Nanobody design against LYR motif-containing protein 2

The target is LYR motif-containing protein 2 from Neoptera, or possibly one domain of it. Its sequence is: MSEKMPQATMTLKQFMLRQQVLKLYRSFLRAIRDVPDEESRKELLEWARSDFKNNKHHTDEYAIKMLISHGERQLKQLQQNVAFSR

The site is mostly helical and mixes hydrophobic side chains with acidic and other polar ones. The starting binder is a 123-residue nanobody: QVQLVETGGGLVQAGGSLRLSCVASGGTSGIYEMGWFRQAPGKERDFVAGIILVFGITYYQDSVKGRFTISRDNAKNTVYLQMNSLKPEDTAVYYCKAQKLSFLNPPGDYDVWGRGTLVTVSS

Predicted starting complex, target first:
Amino acid sequence: MSEKMPQATMTLKQFMLRQQVLKLYRSFLRAIRDVPDEESRKELLEWARSDFKNNKHHTDEYAIKMLISHGERQLKQLQQNVAFSR
Amino acid sequence: QVQLVETGGGLVQAGGSLRLSCVASGGTSGIYEMGWFRQAPGKERDFVAGIILVFGITYYQDSVKGRFTISRDNAKNTVYLQMNSLKPEDTAVYYCKAQKLSFLNPPGDYDVWGRGTLVTVSS
């Protein structure tokens, strides 16, 4: 019997995926910070926070990988648009 | 919930001009990009023009470059498509599309489409 049942823990893969999601989120916030129009920046920050809050609890590893892939493409596009607006 | 309403379609002679409008209303927070697509009878819906609302960055299908211009209002909830030098092959139902900025949702989850407006170009 496993009398010393381990605490409920993430697998290494789940942990790495969670770290990738957090890194992606921080990168989005950083990119939005550089949006020059103050009103647009506020609206995008509020939307990004809401979007992250609603979706941070995904547990299916395959679904999370797909979301990360889509998010990275969207981040790259946003970063390019910010750079062009400077 | 976002709703899109297109106006400005109609019948026009080849070489003529039309201006389409698309007004977004409802829960418009987070809309990042808007654009126009068109569908001719028996064909798939094809991209025409798009605009990144926050930055004013525009992009076009090659066949309409130099003839069509997409633009936005100051409030960034209305986009326009100025269509000049119209050709019979431009005949289609024109649809407005809006997309919200999304980094943790599948593509298309927040896509919104209008009902379309018919443009007929006669020779």
């Amino acid at each position: 019997m496993s009398e010393k049942m381990p605490q409920a823990t993430m697998t290494l893969k789940q942990f790495m995926l969670r770290q990738q999601v957090l890194k992606l989120y921080r990168s989005f916030l950083r990119a939005i910070r550089d949006v020059p129009d103050e009103e647009s920046r506020k609206e995008l920050l509020e939307w990004a926070r809401s979007d992250f809050k609603n979706n941070k609890h995904h547990t299916d590893e395959y679904a999370i990988k797909m979301l990360i892939s889509h998010g990275e493409r969207q981040l790259k596009q946003l970063q390019q648009n910010v750079a062009f607006s400077r | 919930q976002v709703q899109l309403v297109e106006t400005g379609g109609g019948l026009v002679q080849a070489g003529g001009s039309l201006r389409l409008s698309c007004v977004a209303s409802g829960g418009t927070s987070g809309i990042y990009e808007m654009g126009w697509f068109r569908q001719a009878p028996g064909k798939e819906r094809d991209f025409v023009a798009g605009i990144i609302l926050v930055f004013g960055i525009t992009y076009y299908q090659d066949s309409v470059k130099g003839r069509f211009t997409i633009s936005r209002d100051n409030a960034k909830n209305t986009v326009y498509l100025q269509m000049n030098s119209l050709k019979p092959e431009d005949t289609a139902v024109y649809y407005c599309k809006a997309q919200k900025l999304s980094f943790l949702n599948p593509p298309g989850d927040y896509d919104v489409w209008g009902r379309g407006t018919l443009v007929t170009v006669s020779s």

Numbering runs sequentially along each chain and follows no antibody scheme. All structures and effects on binding described here come from computational prediction rather than laboratory measurement.

At the start, the binder's CDR2 lies against target S40, L44 and the helix around N81, while CDR3 covers target W47, D51, N55 and their neighbors. Each variant is built on and compared with the reference, the best design up to that point.

The predicted effect of L104Y on binding is favorable, and it becomes the reference. This CDR3 position keeps its backbone hydrogen bond to target D51 and its packing against V21 and N55, while trading target F52 for L67. The larger ring may fill the space between these helical residues better.

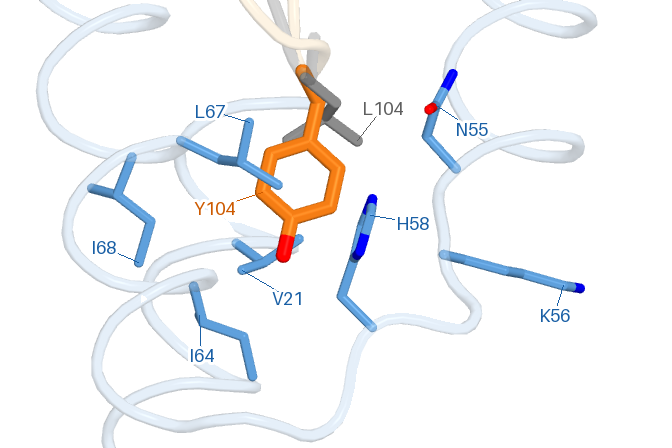
L104Y near target V21, N55 and L67, with the old side chain gray, the new one orange and target residues blue. These views use one predicted model apiece and draw its polar contacts as dashes; a bond that most other predictions lack is treated as absent in the text.

The modelled outcome of I31R for engagement of the target is a large loss, so it is set aside. The CDR1 isoleucine has no stable target contact, and with arginine the binder cannot be placed reliably. The contacts offer no explanation.

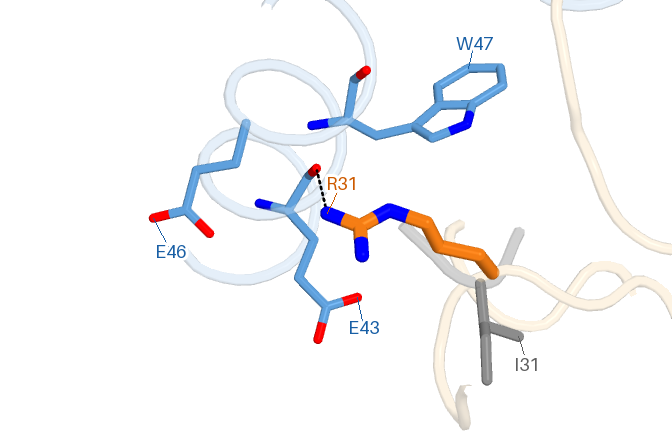
I31R beside target E43, E46 and W47.

The L101F mutant looks like a big step backward in the prediction and is dropped. In CDR3, leucine rests against target L44 and makes a backbone hydrogen bond to W47. Phenylalanine leaves the binding geometry uncertain, perhaps because its ring is too bulky here.

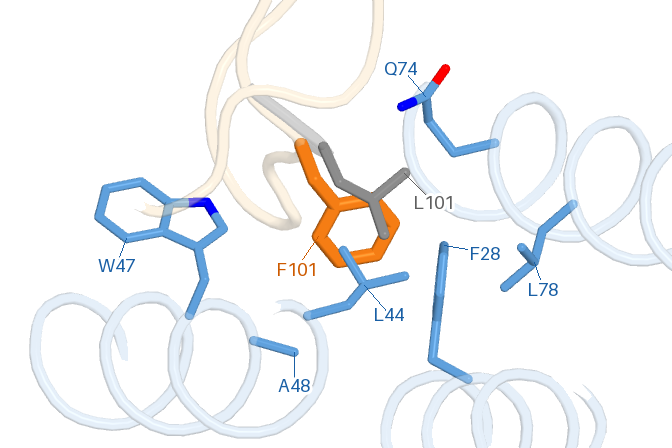
L101F among target F28, L44, W47 and L78.

Computationally, the binder carrying I31R/I57N binds better than the reference, and both substitutions are kept. Binder R31 now lies against target W47 and forms a salt bridge with D51. In CDR2, N57 keeps the isoleucine's contact with target F84 and replaces packing on N81 with a hydrogen bond to its backbone. Elsewhere, binder V54 gains a backbone hydrogen bond to target S40, while binder Y32 lets go of target L78 and N81. Since I31R alone fares badly, its value seems to depend on context; I57N is not tested alone.

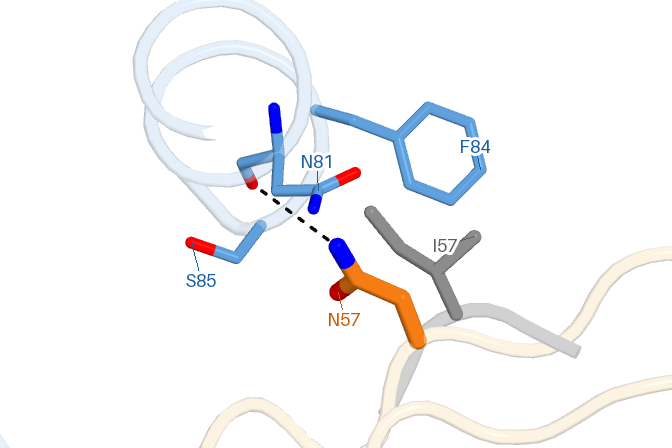
I57N beside target N81, F84 and S85.

G30R is evaluated for its effect on binding, and the predicted call is strongly favorable, making it the new reference. Glycine only grazes target W47, whereas arginine hydrogen bonds to target S40 and both packs against E43 and forms a salt bridge with it. A long, positive CDR1 side chain appears to suit this acidic patch.

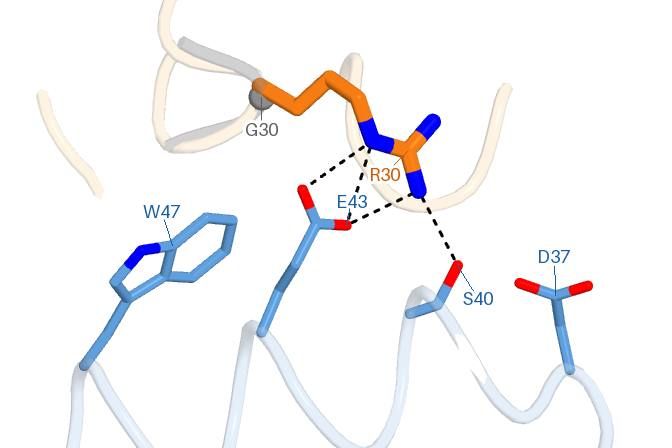
G30R near target D37, S40, E43 and W47.

The computed effect of R30A on binding is severely detrimental, so R30 stays. Alanine touches target S40 and L44 and makes a backbone hydrogen bond to E43, but cannot form a salt bridge. Binder R31 also switches its salt bridge from target D51 to E43, suggesting that both arginines are needed to serve both acids.

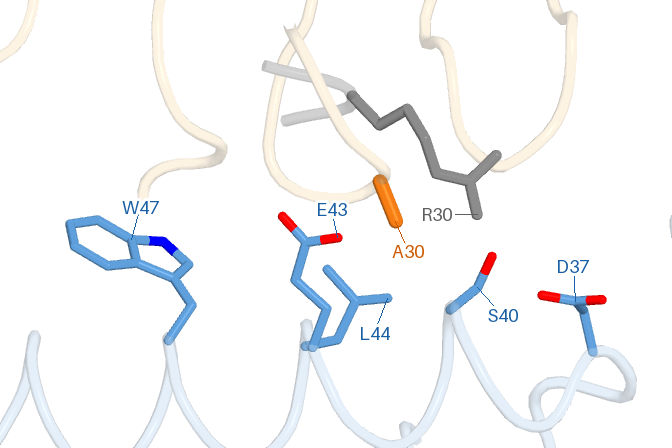
R30A near target S40, E43 and L44.

For N57D/F103Y, the predicted outcome is a large loss of engagement, and neither is kept. In the reference, binder N57 bonds to the backbone of target N81, and binder F103 nestles among target F28, L44, W47 and A48. The variant has no dependable placement. Aspartate's side chain cannot donate a hydrogen bond, and tyrosine brings a hydroxyl into a hydrophobic pocket; either could be responsible.

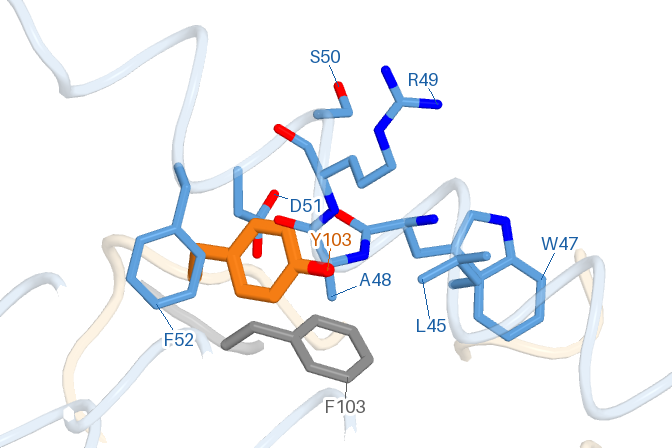
F103Y, overlaid on the earlier design's pose, near target W47, A48 and D51.

V54N looks like a major step backward in the model and is discarded. The CDR2 valine sits against target S40, L44 and W47, while the asparagine variant yields no convincing complex. A polar amide probably suits this largely nonpolar spot poorly.

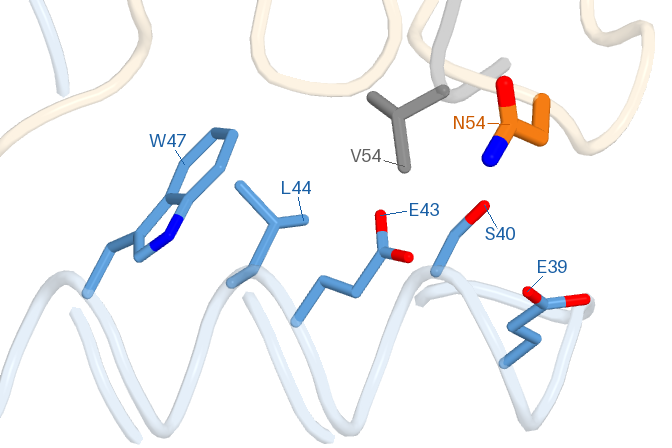
V54N near target S40, L44 and W47.

The binder carrying F55H/Y59F is computed to bind far less favorably than the reference, which stands. Binder F55 contacts a largely hydrophobic patch including target V35, L44, L78 and V82, whereas histidine lies by target E39 and S40. Binder F59 still touches target F84 but lacks tyrosine's hydrogen bond to N81. Both changes may cost something, and their shares cannot be separated.

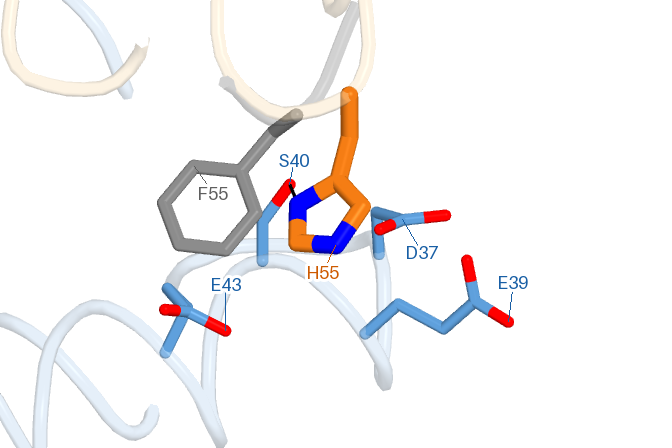
F55H near target E39 and S40, with the old binder overlaid on the new pose.

For S102Y, the predicted call on binding is neutral, and serine stays. This CDR3 serine hydrogen bonds to target H70 and touches Q74, while tyrosine only brushes those residues and D51. A new backbone hydrogen bond from binder N105 to target H70 may compensate.

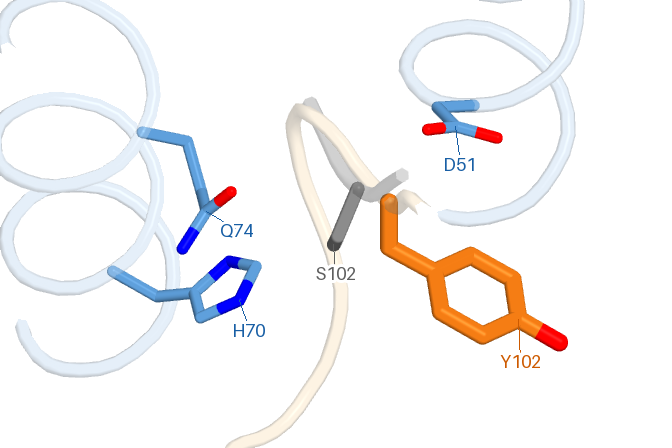
S102Y beside target D51, H70 and Q74.

The expected effect of Y104N/N105D on binding is strongly detrimental, and the pair is rejected. In the reference, binder Y104 packs widely, including on target V21, L24, F52, L67 and I68, and binder N105 hydrogen bonds to target D51 and N55. The variant's position is unresolved. Losing the ring and putting a negative charge beside target D51 are both plausible causes.

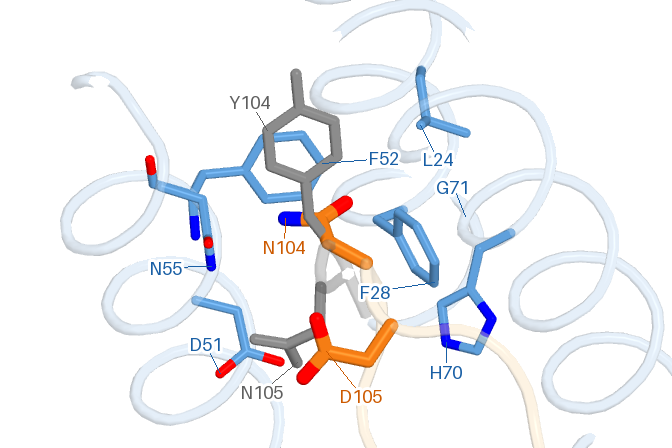
Y104N/N105D, overlaid on the earlier design's pose, near target L24, D51, F52 and N55.

The modelled outcome of S102N for engagement is essentially no change, so the reference holds. Asparagine rests against target H70 and Q74 without serine's hydrogen bond, and binder N105 again gains a backbone bond to target H70. The serine's own bond seems replaceable.

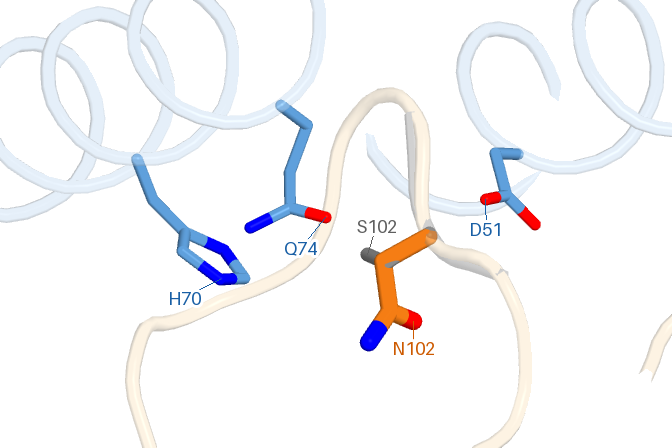
S102N beside target D51, H70 and Q74.

In the prediction, the I52F mutant looks like a large step backward, and it is not retained. Either side chain at this CDR2 position touches target N81, but with phenylalanine, binder Y59 loses its contacts with target N81 and F84. The ring may crowd that tyrosine away.

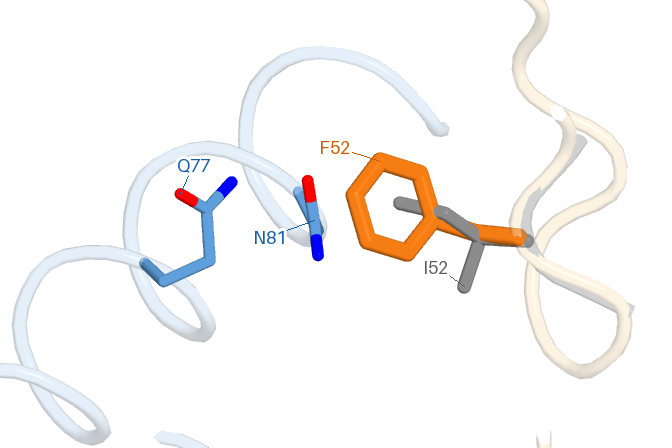
I52F near target Q77 and N81.

Computationally, the R31K binder binds much less favorably than the reference, so arginine remains. Lysine still lies against target W47 but makes no salt bridge to D51, and CDR3's hydrogen bonds to that aspartate rearrange. Charge alone appears insufficient; arginine's reach and flat guanidinium group may matter.

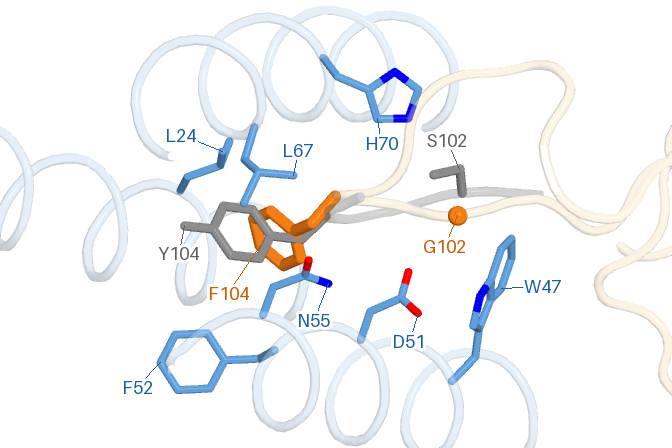
Y104F/S102G near target D51, F52, L67 and H70.



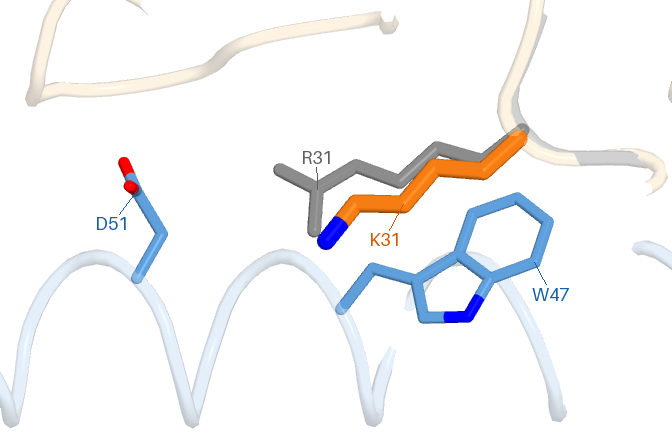

R31K beside target W47 and D51.S102G/Y104F, which is tried just before R31K and against the same reference, receives a strongly unfavorable predicted call on binding and is dropped. It removes the serine side chain that bonds to target H70 and the hydroxyl of the tyrosine lying among target F52, N55 and L67, and no reliable complex emerges. Extra loop flexibility or the missing hydroxyl could be the cause, but neither is isolated.

The predicted effect of Y104L on binding is highly detrimental, so tyrosine stays. Leucine keeps target F52, N55 and L67 but loses V21, L24, D51 and I68, along with the backbone hydrogen bond to N55. It probably underfills the pocket.

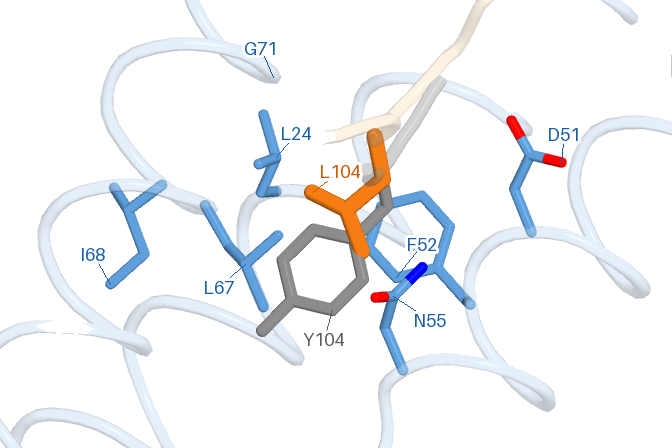
Y104L among target L24, F52, N55, L67 and I68.

The best design overall carries G30R/I31R/I57N/L104Y, has a confidently modelled interface and is predicted to bind far better than the start: QVQLVETGGGLVQAGGSLRLSCVASGGTSRRYEMGWFRQAPGKERDFVAGIILVFGNTYYQDSVKGRFTISRDNAKNTVYLQMNSLKPEDTAVYYCKAQKLSFYNPPGDYDVWGRGTLVTVSS

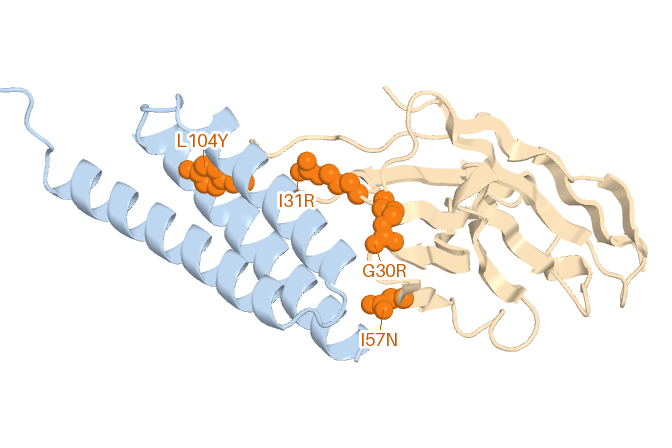
The final complex, with the target pale blue, the binder pale orange and side chains that differ from the start as orange spheres.

For this target, the predictions favor aromatic anchors at binder F55, F103 and Y104, supported by arginines at 30 and 31 that pair with target E43 and D51. R31 is favored in the company of N57, which joins binder Y59 in hydrogen bonding to target N81. Binder positions 52, 54 and 101 do best with their aliphatic side chains, while 102 accepts serine, asparagine or tyrosine. The predictions argue against phenylalanine at 52 or 101, asparagine at 54, and smaller replacements for R30, R31 or Y104. Aspartate at 57 or 105 also warrants caution, though that evidence comes only from paired substitutions.